The target is an RNA recognition motif (RRM): MVKIFVGGLRPDVSELDLVMYISLYAQVNTIKVVRDKVTKRCKGYAFLEMASQAEAEKAVSMLNGETFSGQVLNIKISEEPAPAPKPYVKASKPYENRRPRS

The starting antibody Fv, with VH and VL each numbered sequentially: VH: QVELVQSGAEVKKPGESLKISCKGSGYTSPLNIIGWVRQAPGKGLEWMGIIDLEESFARYSPSFQGQVTISADKSISTAYLQWSSLKASDTAMYYCARVPIGTKSYYFDYWGQGTLVTVSS VL: DIALTQPASVSGSPGQSITISCTGTSSDVGDGYSVSWYQQHPGKAPKLMIYEVSKRPSGVSNRFSGSKSGNTASLTISGLQAEDEADYYCSSYNSGTHTMVFGGGTKLTVL

Folding the sequences together gives this model.
Amino acid sequence: MVKIFVGGLRPDVSELDLVMYISLYAQVNTIKVVRDKVTKRCKGYAFLEMASQAEAEKAVSMLNGETFSGQVLNIKISEEPAPAPKPYVKASKPYENRRPRS
Amino acid sequence: QVELVQSGAEVKKPGESLKISCKGSGYTSPLNIIGWVRQAPGKGLEWMGIIDLEESFARYSPSFQGQVTISADKSISTAYLQWSSLKASDTAMYYCARVPIGTKSYYFDYWGQGTLVTVSS
Amino acid sequence: DIALTQPASVSGSPGQSITISCTGTSSDVGDGYSVSWYQQHPGKAPKLMIYEVSKRPSGVSNRFSGSKSGNTASLTISGLQAEDEADYYCSSYNSGTHTMVFGGGTKLTVL
């Protein structure tokens, strides 16, 4: 699992629209939009866990600087890969979310 | 393996409300997207909308926006399709299906068994 | 509404090959779009047969194949068998409008 940072998000960003847009180009395993706990509005960025280093690199190369919902995405790989000797356990507990009001 | 189990068949009168369910199991990821598909008797498949189970964000087909409500309860891995006032033209088979996350296109890989809704006076 | 056009019916004899077409109606739909195909037997839920134009899910016979040329996708069934008699639907996702659509469906009869 490789984590990427995705910035340039509107306060009313939809997790569904974002994950479906990014998934057209690279395999995403989880998404966590960072939101204010009181207002539930996006703080301007999200973290995604990508399936591999190759998928994370593909997301950056294809989507960094592209427009999403009228704003320019800033995408980069956020941290080093996990150390090799630790047991690899796939994350299954996403950050608690706020849904857009429809 | 993913399995989708829908609530049982419904017989209703025009003007009544209804909420049908789609319970999933076997998910390996916290991001699970469920779509609702309508099939009127003798007719083809129509996409109604999608919802993610974790965040309950929904997107509707333009043909169904404002006609139905799609919702979810993540604590029981269940998506819902709801009408506030049924019409006879709502008589159809309703399927739920999963949309895989992290693909290069969108399609429905696992399907529920369907819920037959009959609306007649 | 249906944005993908399929023939209403096709037929073939056991052992033959048949092809079902699925044609988009907009040039905006052609480039970058992928098509999926579903088989539906009477009284049963649809089953995914082909995704991403030409890929088969695990457990789907290699007698089923998919292709695309321009705005037309094709499902080909070789070595036709009685169990292939069903309705077939194509589907695509429009990334510009964030909508999914099904074709009108094709009834396949095995003679």

Nothing here is measured in a lab; every structure and binding outcome is a model's prediction.

Round 1 pairs VH p.Asp52Leu with VH p.Gly102Asn. The aspartate, in CDR-H2, only grazes target Leu16, and the glycine, in CDR-H3, brushes target Ser23, Gln27 and Val28. Would these mutations make the binder better?

Result: Probably, yes, and by a wide margin, so this variant becomes the current lead. The pose shifts, VH Leu52 rests against target Glu15 and Leu16, and VH Leu31 and Ile101 reach target Val19. VH Asn102 meets target Gln27 and hydrogen-bonds through its backbone to Ser23 and through its side chain to the Val28 backbone. Those bonds may help, as may removing a negative charge near Glu15, but their effects can't be separated here.

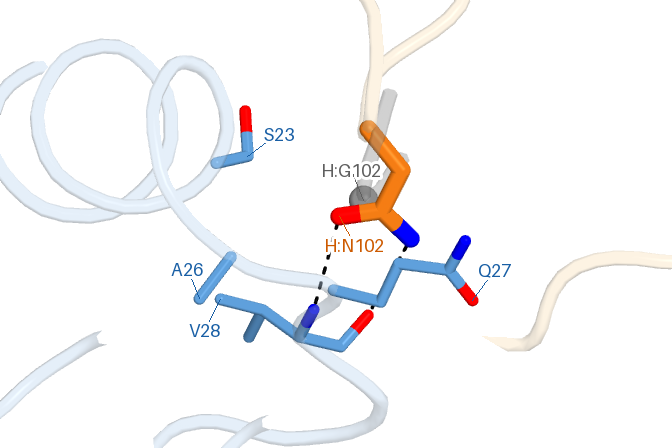
VH p.Gly102Asn beside target Ser23, Ala26, Gln27 and Val28, with the old residue gray, the new one orange and the target's residues blue. These views use one predicted model apiece and draw its polar contacts as dashes; only those that persist from model to model count as bonds in the text.

Round 2 tries VH p.Ile33Phe in CDR-H1, where the isoleucine lies against Leu16 and Met20 on a target helix. Does it reduce the binder's affinity?

Result: Yes, predicted affinity falls sharply. The ring keeps those neighbors and adds target Val19, but VH Leu31 leaves target Thr30 and VH Asn102 loses its backbone bond to target Ser23. The extra bulk likely disturbs the surrounding fit.

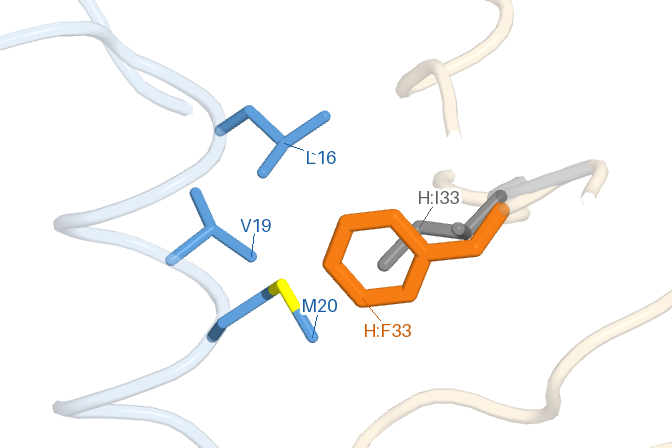
VH p.Ile33Phe with target Leu16, Val19 and Met20, the old binder overlaid on the new pose.

Round 3 turns to CDR-L3, where VL His98 scarcely reaches target Asp17. If you tried VL p.His98Ile, what would you anticipate for binding?

Result: A predicted improvement, and the mutation joins the current lead. Isoleucine settles against Asp17, and VH Thr103 gains a backbone-to-backbone hydrogen bond with target Ser23. Since isoleucine can't pair with a charge, the benefit probably comes from shape.

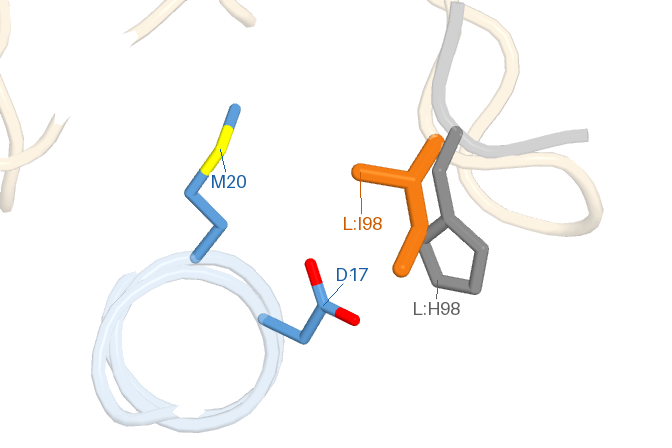
VL p.His98Ile with target Asp17 and Met20.

Round 4 combines VH p.Glu55Ile and VH p.Ser105Arg. The CDR-H2 glutamate presses against the like-charged target Glu15, while the CDR-H3 serine skims target Leu24. Would you keep this variant or drop it?

Result: Drop it; predicted binding suffers badly. The isoleucine still touches Glu15, but the arginine finds no lasting partner. The pose moves, and VH Asn102 and Thr103 lose their backbone bonds to target Ser23. Any relief from charge repulsion seems outweighed, though neither mutation can be blamed alone.

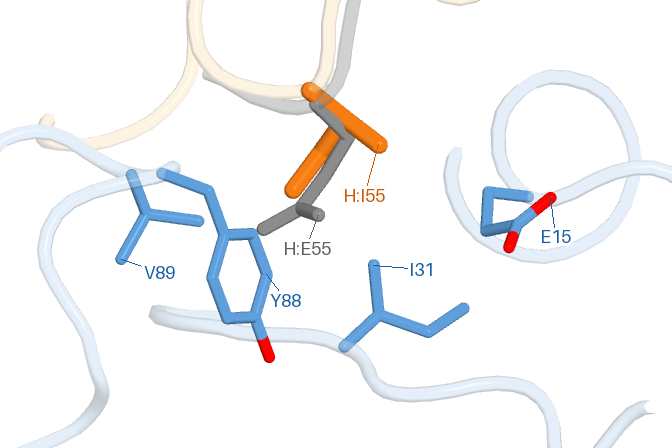
VH p.Glu55Ile with target Glu15, Ile31, Tyr88 and Val89, the old binder overlaid on the new pose.

Round 5 makes VH p.Ile101Leu, at a CDR-H3 position that leans on target Val19. Would it make the binder better?

Result: Probably not; it looks worse. Leucine adds target Met20 and Ser23 to its contacts, and VH Asn102 gains a bond to that serine. However, VH Tyr106 loses its own bond there, and VH Leu31 parts from target Val19. Isoleucine's branching may suit its neighbors better.

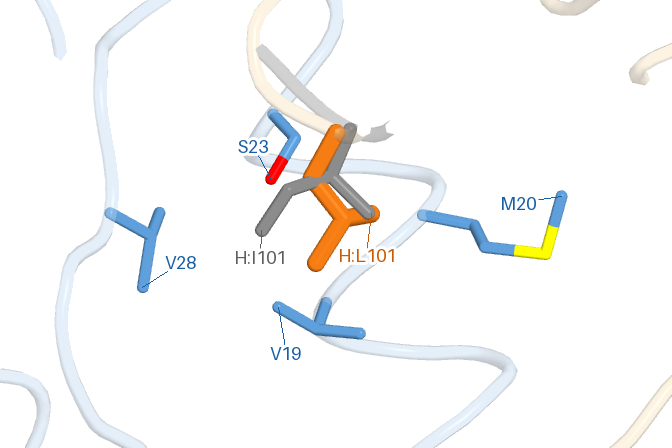
VH p.Ile101Leu with target Val19, Met20, Ser23 and Val28.

Round 6 brings VH p.Ile50Leu and VH p.Tyr106Phe. The CDR-H2 isoleucine touches target Leu16 and Met20. The CDR-H3 tyrosine covers target Met20 and Leu24, and hydrogen-bonds to Ser23 and the Met20 backbone. Does the pair reduce affinity?

Result: No, predicted affinity stays about as is, and the current lead stands. Leucine retains only Met20. Phenylalanine still covers Met20 and Leu24 without the hydroxyl's bonds, and the bond from VH Thr103 to target Ser23 also goes. This suggests the ring matters more than its hydroxyl.

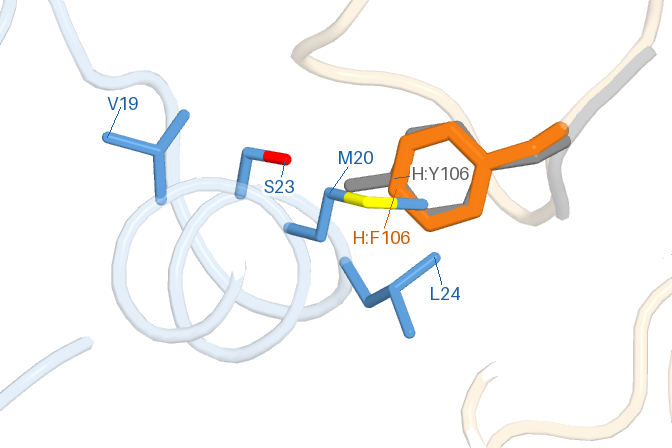
VH p.Tyr106Phe with target Val19, Met20, Ser23 and Leu24.

Round 7 concerns VH Asn102, which bonds to target Ser23 and the Val28 backbone while nestling against the loop residues Gln27 and Val28. If you tried VH p.Asn102Thr, what would you expect?

Result: A steep predicted decline. Threonine only brushes target Ser23 and Leu24, the pose shifts, and VH Thr103 and Tyr106 lose their bonds to that serine. Though polar, threonine is probably too short to reach the target loop.

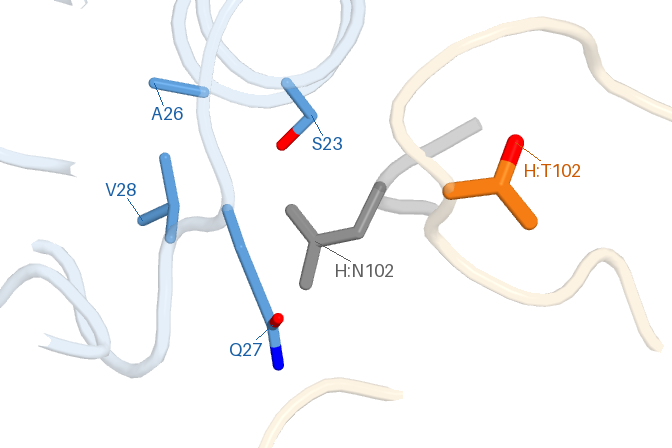
VH p.Asn102Thr with target Ser23, Ala26, Gln27 and Val28.

Round 8 tests VH p.Ser105Trp, replacing a serine that makes only glancing contact with target Leu24. Would you keep it or drop it?

Result: Drop it; modelled binding is much weaker. Tryptophan lies against target Leu24, Arg99 and Pro100, but the binder shifts and the backbones of VH Asn102 and Thr103 let go of target Ser23. Accommodating the large ring apparently pulls CDR-H3 out of place.

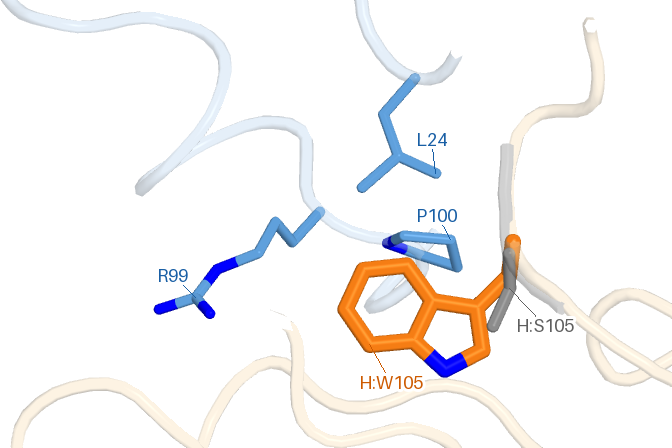
VH p.Ser105Trp with target Leu24, Arg99 and Pro100, the old binder overlaid on the new pose.

Round 9 joins VH p.Ile101Asn with VL p.Ile98Arg. These isoleucines sit against target Val19 and Asp17, respectively. Would the pair make the binder better?

Result: Probably not; it looks far worse. The arginine forms a salt bridge with Asp17, but the asparagine abandons Val19 and merely grazes target Ser23. In the shifted pose, VH Asn102 loses its bonds to target Ser23 and Val28, and VH Thr103 its bond to the serine. Lost hydrophobic contact may outweigh the salt bridge, although either mutation could be responsible.

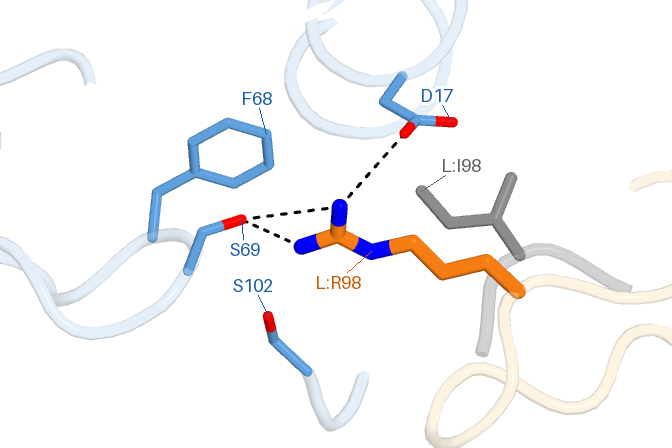
VL p.Ile98Arg with target Asp17, Phe68, Ser69 and Ser102, the old binder overlaid on the new pose.

Round 10 is VH p.Tyr106Gly, at the tyrosine that spans target Met20, Ser23 and Leu24. Does it reduce affinity?

Result: Yes, a large reduction is predicted. Glycine holds no steady contact, and the binder resettles with VH Val99, VH Ser105 and VL Ile98 on target Met20, losing the CDR-H3 backbone bonds to target Ser23. These neighbors seem a poor substitute for the ring.

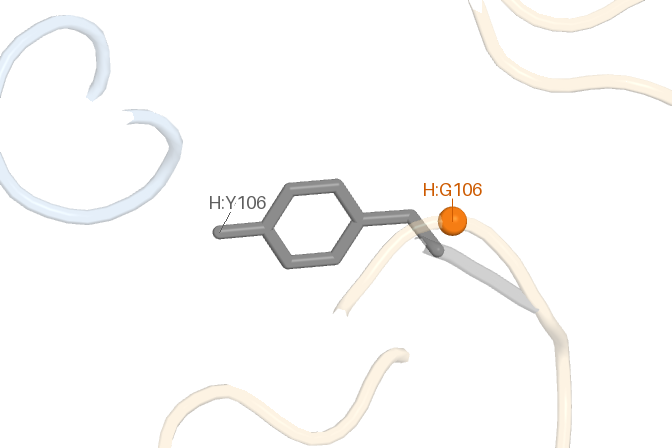
VH p.Tyr106Gly, the old binder overlaid on the new pose, with no target residue near enough to draw.

Round 11 returns to VH Asn102, with its contacts to target Ser23, Gln27 and Val28. If you tried VH p.Asn102Trp, what outcome would you anticipate?

Result: A large decline in computed binding. Tryptophan keeps only the Gln27 contact and none of the asparagine's hydrogen bonds, and VH Tyr106 loses its bond to target Ser23. Size apparently can't replace a well-placed amide.

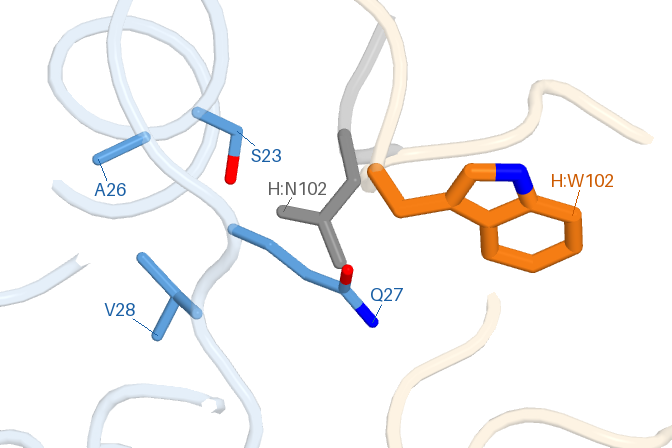
VH p.Asn102Trp with target Ser23, Ala26, Gln27 and Val28.

Round 12 tries VH p.Tyr106Gln, putting a flexible polar side chain where the ring covers target Met20 and Leu24. Would you keep this variant or drop it?

Result: Drop it; binding is predicted to suffer greatly. Glutamine touches only Met20. As the pose shifts, VH Ile101 leaves target Val19 and the CDR-H3 backbone bonds to target Ser23 break. This greasy patch probably needs a broader nonpolar partner.

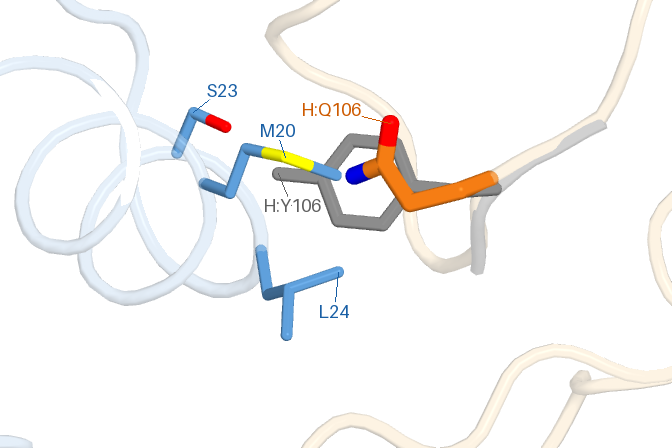
VH p.Tyr106Gln with target Met20, Ser23 and Leu24, the old binder overlaid on the new pose.

Round 13 makes VH p.Asn102Ser, offering a small hydroxyl where asparagine links target Ser23 and Val28. Would it make the binder better?

Result: Probably not; it looks much worse. The new serine hardly reaches target Ser23 and Leu24. The pose changes, bringing VH Leu31 onto target Val28 but costing VH Thr103 and Tyr106 their bonds to target Ser23. Like threonine, serine seems to lack asparagine's reach and bonding geometry.

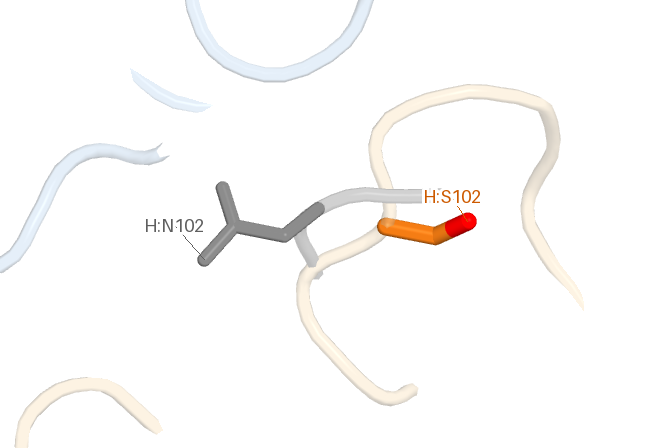
VH p.Asn102Ser, the old binder overlaid on the new pose, with no target residue near enough to draw.

Round 14 combines VH p.Ala58Met and VH p.Thr103Trp. The CDR-H2 alanine brushes target Leu16, and the CDR-H3 threonine bonds backbone to backbone with target Ser23. Do these mutations reduce affinity?

Result: Yes, modelled affinity drops a long way. Methionine still only brushes Leu16, while the pose shifts and neither VH Trp103 nor VH Asn102 holds the backbone bond to target Ser23. The bulky tryptophan is a plausible cause, but it isn't tested alone.

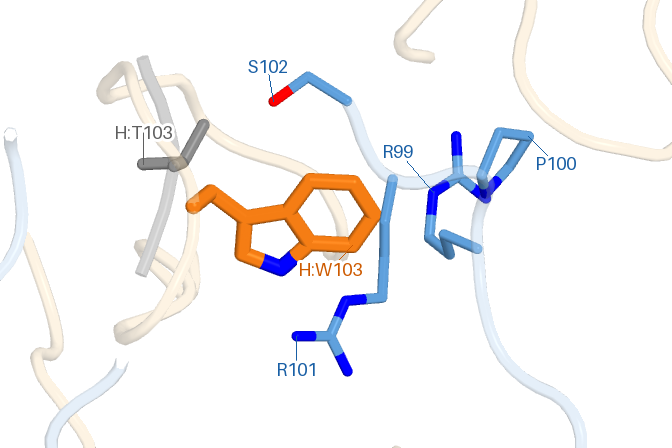
VH p.Thr103Trp with target Arg99, Pro100, Arg101 and Ser102, the old binder overlaid on the new pose.

Round 15 takes the same threonine, bonded to target Ser23, together with the serine that skims target Leu24. If you tried VH p.Thr103His and VH p.Ser105Tyr, what would you anticipate?

Result: A sharp predicted decline. Histidine just grazes target Ser23 and Leu24, tyrosine finds no stable contact, and the backbone bonds from VH positions 102 and 103 disappear. This stretch of CDR-H3 may have little room for larger residues.

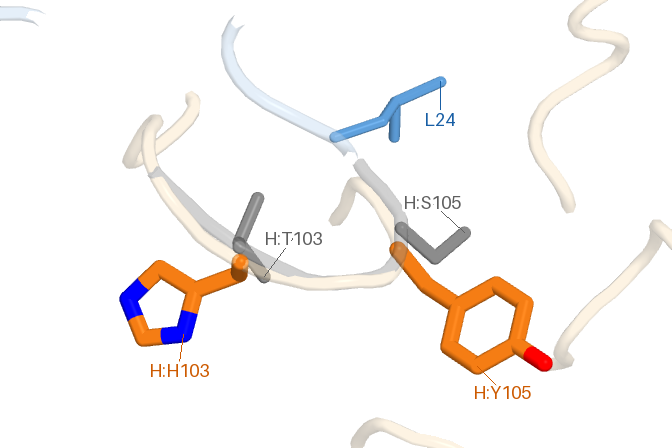
VH p.Thr103His and VH p.Ser105Tyr with target Leu24.

Round 16 is VH p.Tyr106Met, exchanging the ring on target Met20, Ser23 and Leu24 for a flexible hydrophobic chain. Keep it or drop it?

Result: Drop it; predicted binding suffers, though less than with glycine or glutamine. Methionine contacts only target Met20, and the shifted pose takes VH Ile50 off that residue and VH Ile101 off target Val19. New bonds from VH Asn102 to target Ser23 and from VH Lys104 to the target Leu24 backbone may soften the loss. Hydrophobicity alone seems to do only part of the ring's job.

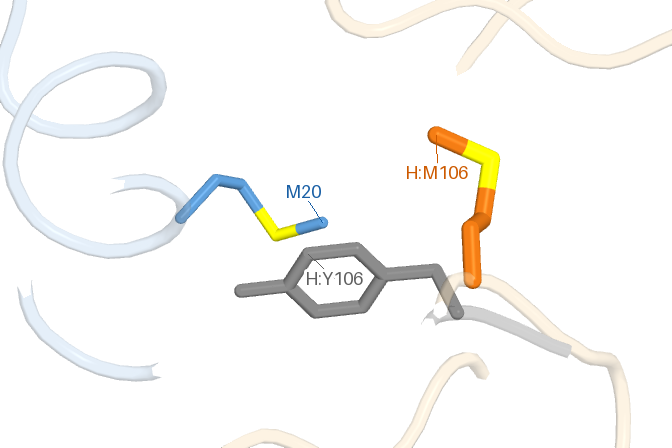
VH p.Tyr106Met with target Met20, the old binder overlaid on the new pose.

Round 17 tries VH p.Phe57Asn in CDR-H2, where the phenylalanine rests on target Ser14, Glu15 and Arg35. Would it make the binder better?

Result: Probably, yes, and it is carried into the current lead. Asparagine gives up Arg35 but sits against target Ser14, Glu15 and Leu16, hydrogen-bonding to the Glu15 side chain and the backbones of Glu15 and Leu16. The start of a helix typically exposes unpaired backbone NH groups, which likely suit an amide better than a phenyl ring.

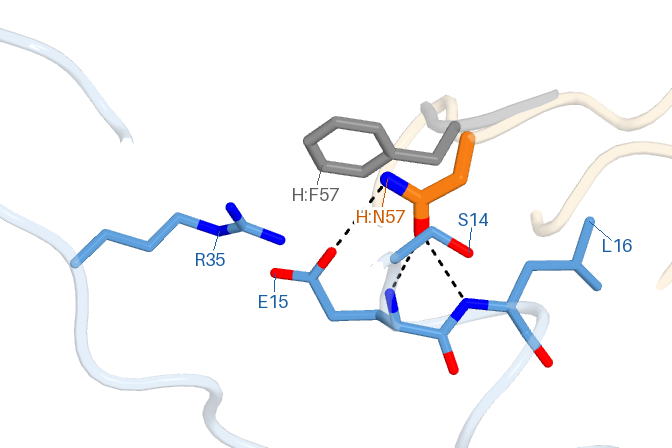
VH p.Phe57Asn with target Ser14, Glu15, Leu16 and Arg35.

Round 18 makes VH p.Ile50Met, at the isoleucine touching target Leu16 and Met20. Does it reduce affinity?

Result: No, predicted affinity is essentially unchanged, and the current lead keeps its isoleucine. The pose shifts, and methionine holds Met20 but not Leu16, as leucine does in round 6. That Leu16 contact appears dispensable.

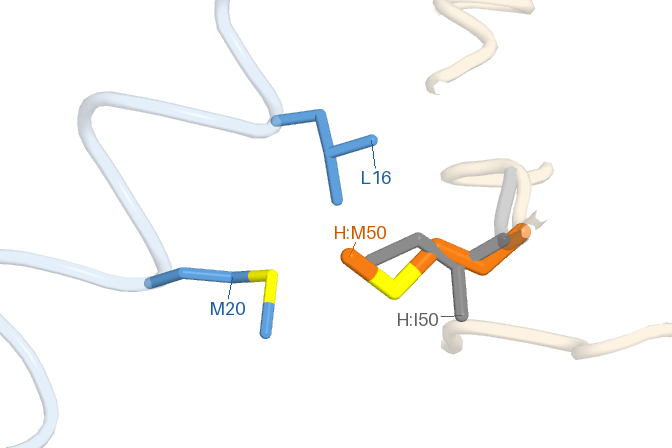
VH p.Ile50Met with target Leu16 and Met20.

The best design overall is the round 17 variant, carrying VH p.Asp52Leu, VH p.Phe57Asn, VH p.Gly102Asn and VL p.His98Ile. It is predicted to bind far better than the start, with a confidently modelled interface.

Its sequence: VH: QVELVQSGAEVKKPGESLKISCKGSGYTSPLNIIGWVRQAPGKGLEWMGIILLEESNARYSPSFQGQVTISADKSISTAYLQWSSLKASDTAMYYCARVPINTKSYYFDYWGQGTLVTVSS VL: DIALTQPASVSGSPGQSITISCTGTSSDVGDGYSVSWYQQHPGKAPKLMIYEVSKRPSGVSNRFSGSKSGNTASLTISGLQAEDEADYYCSSYNSGTITMVFGGGTKLTVL

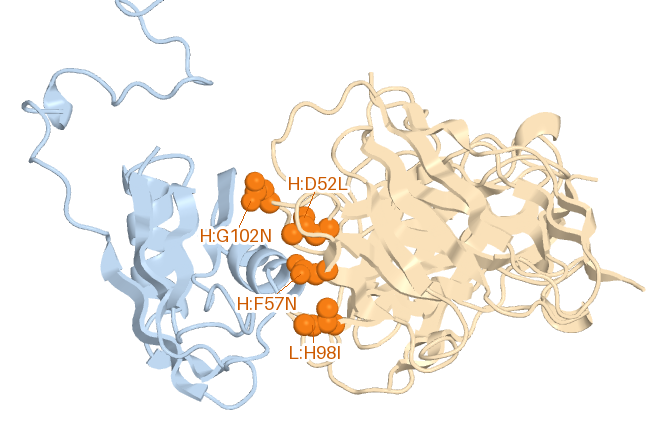
The whole final complex, target pale blue and binder pale orange, with side chains that differ from the start as orange spheres.

So what does this target want? The predictions favor a hydrophobic cover over its helix residues Leu16, Val19, Met20 and Leu24, supplied by VH Leu31, Ile33, Ile50, Leu52, Ile101 and Tyr106, along with VL Tyr93. VH 106 does best with an aromatic ring, VH 33 and 101 prefer isoleucine to the alternatives tried, and VH 50 tolerates similar nonpolar residues.

Around that patch, they favor asparagines that reach the target's backbone: VH Asn57 at Glu15 and Leu16, and VH Asn102 at Val28. Target Asp17 takes a salt bridge from VH Arg59 and close contact from VL Ile98.

They argue against replacing VH Asn102, removing the ring at VH 106, or adding bulk at VH 33 or 105, and possibly at VH 103, which changes only in paired mutations. Every large predicted loss comes with a broken bond between the backbone of VH 102 and target Ser23, so the favored designs add contacts while leaving that part of CDR-H3 seated.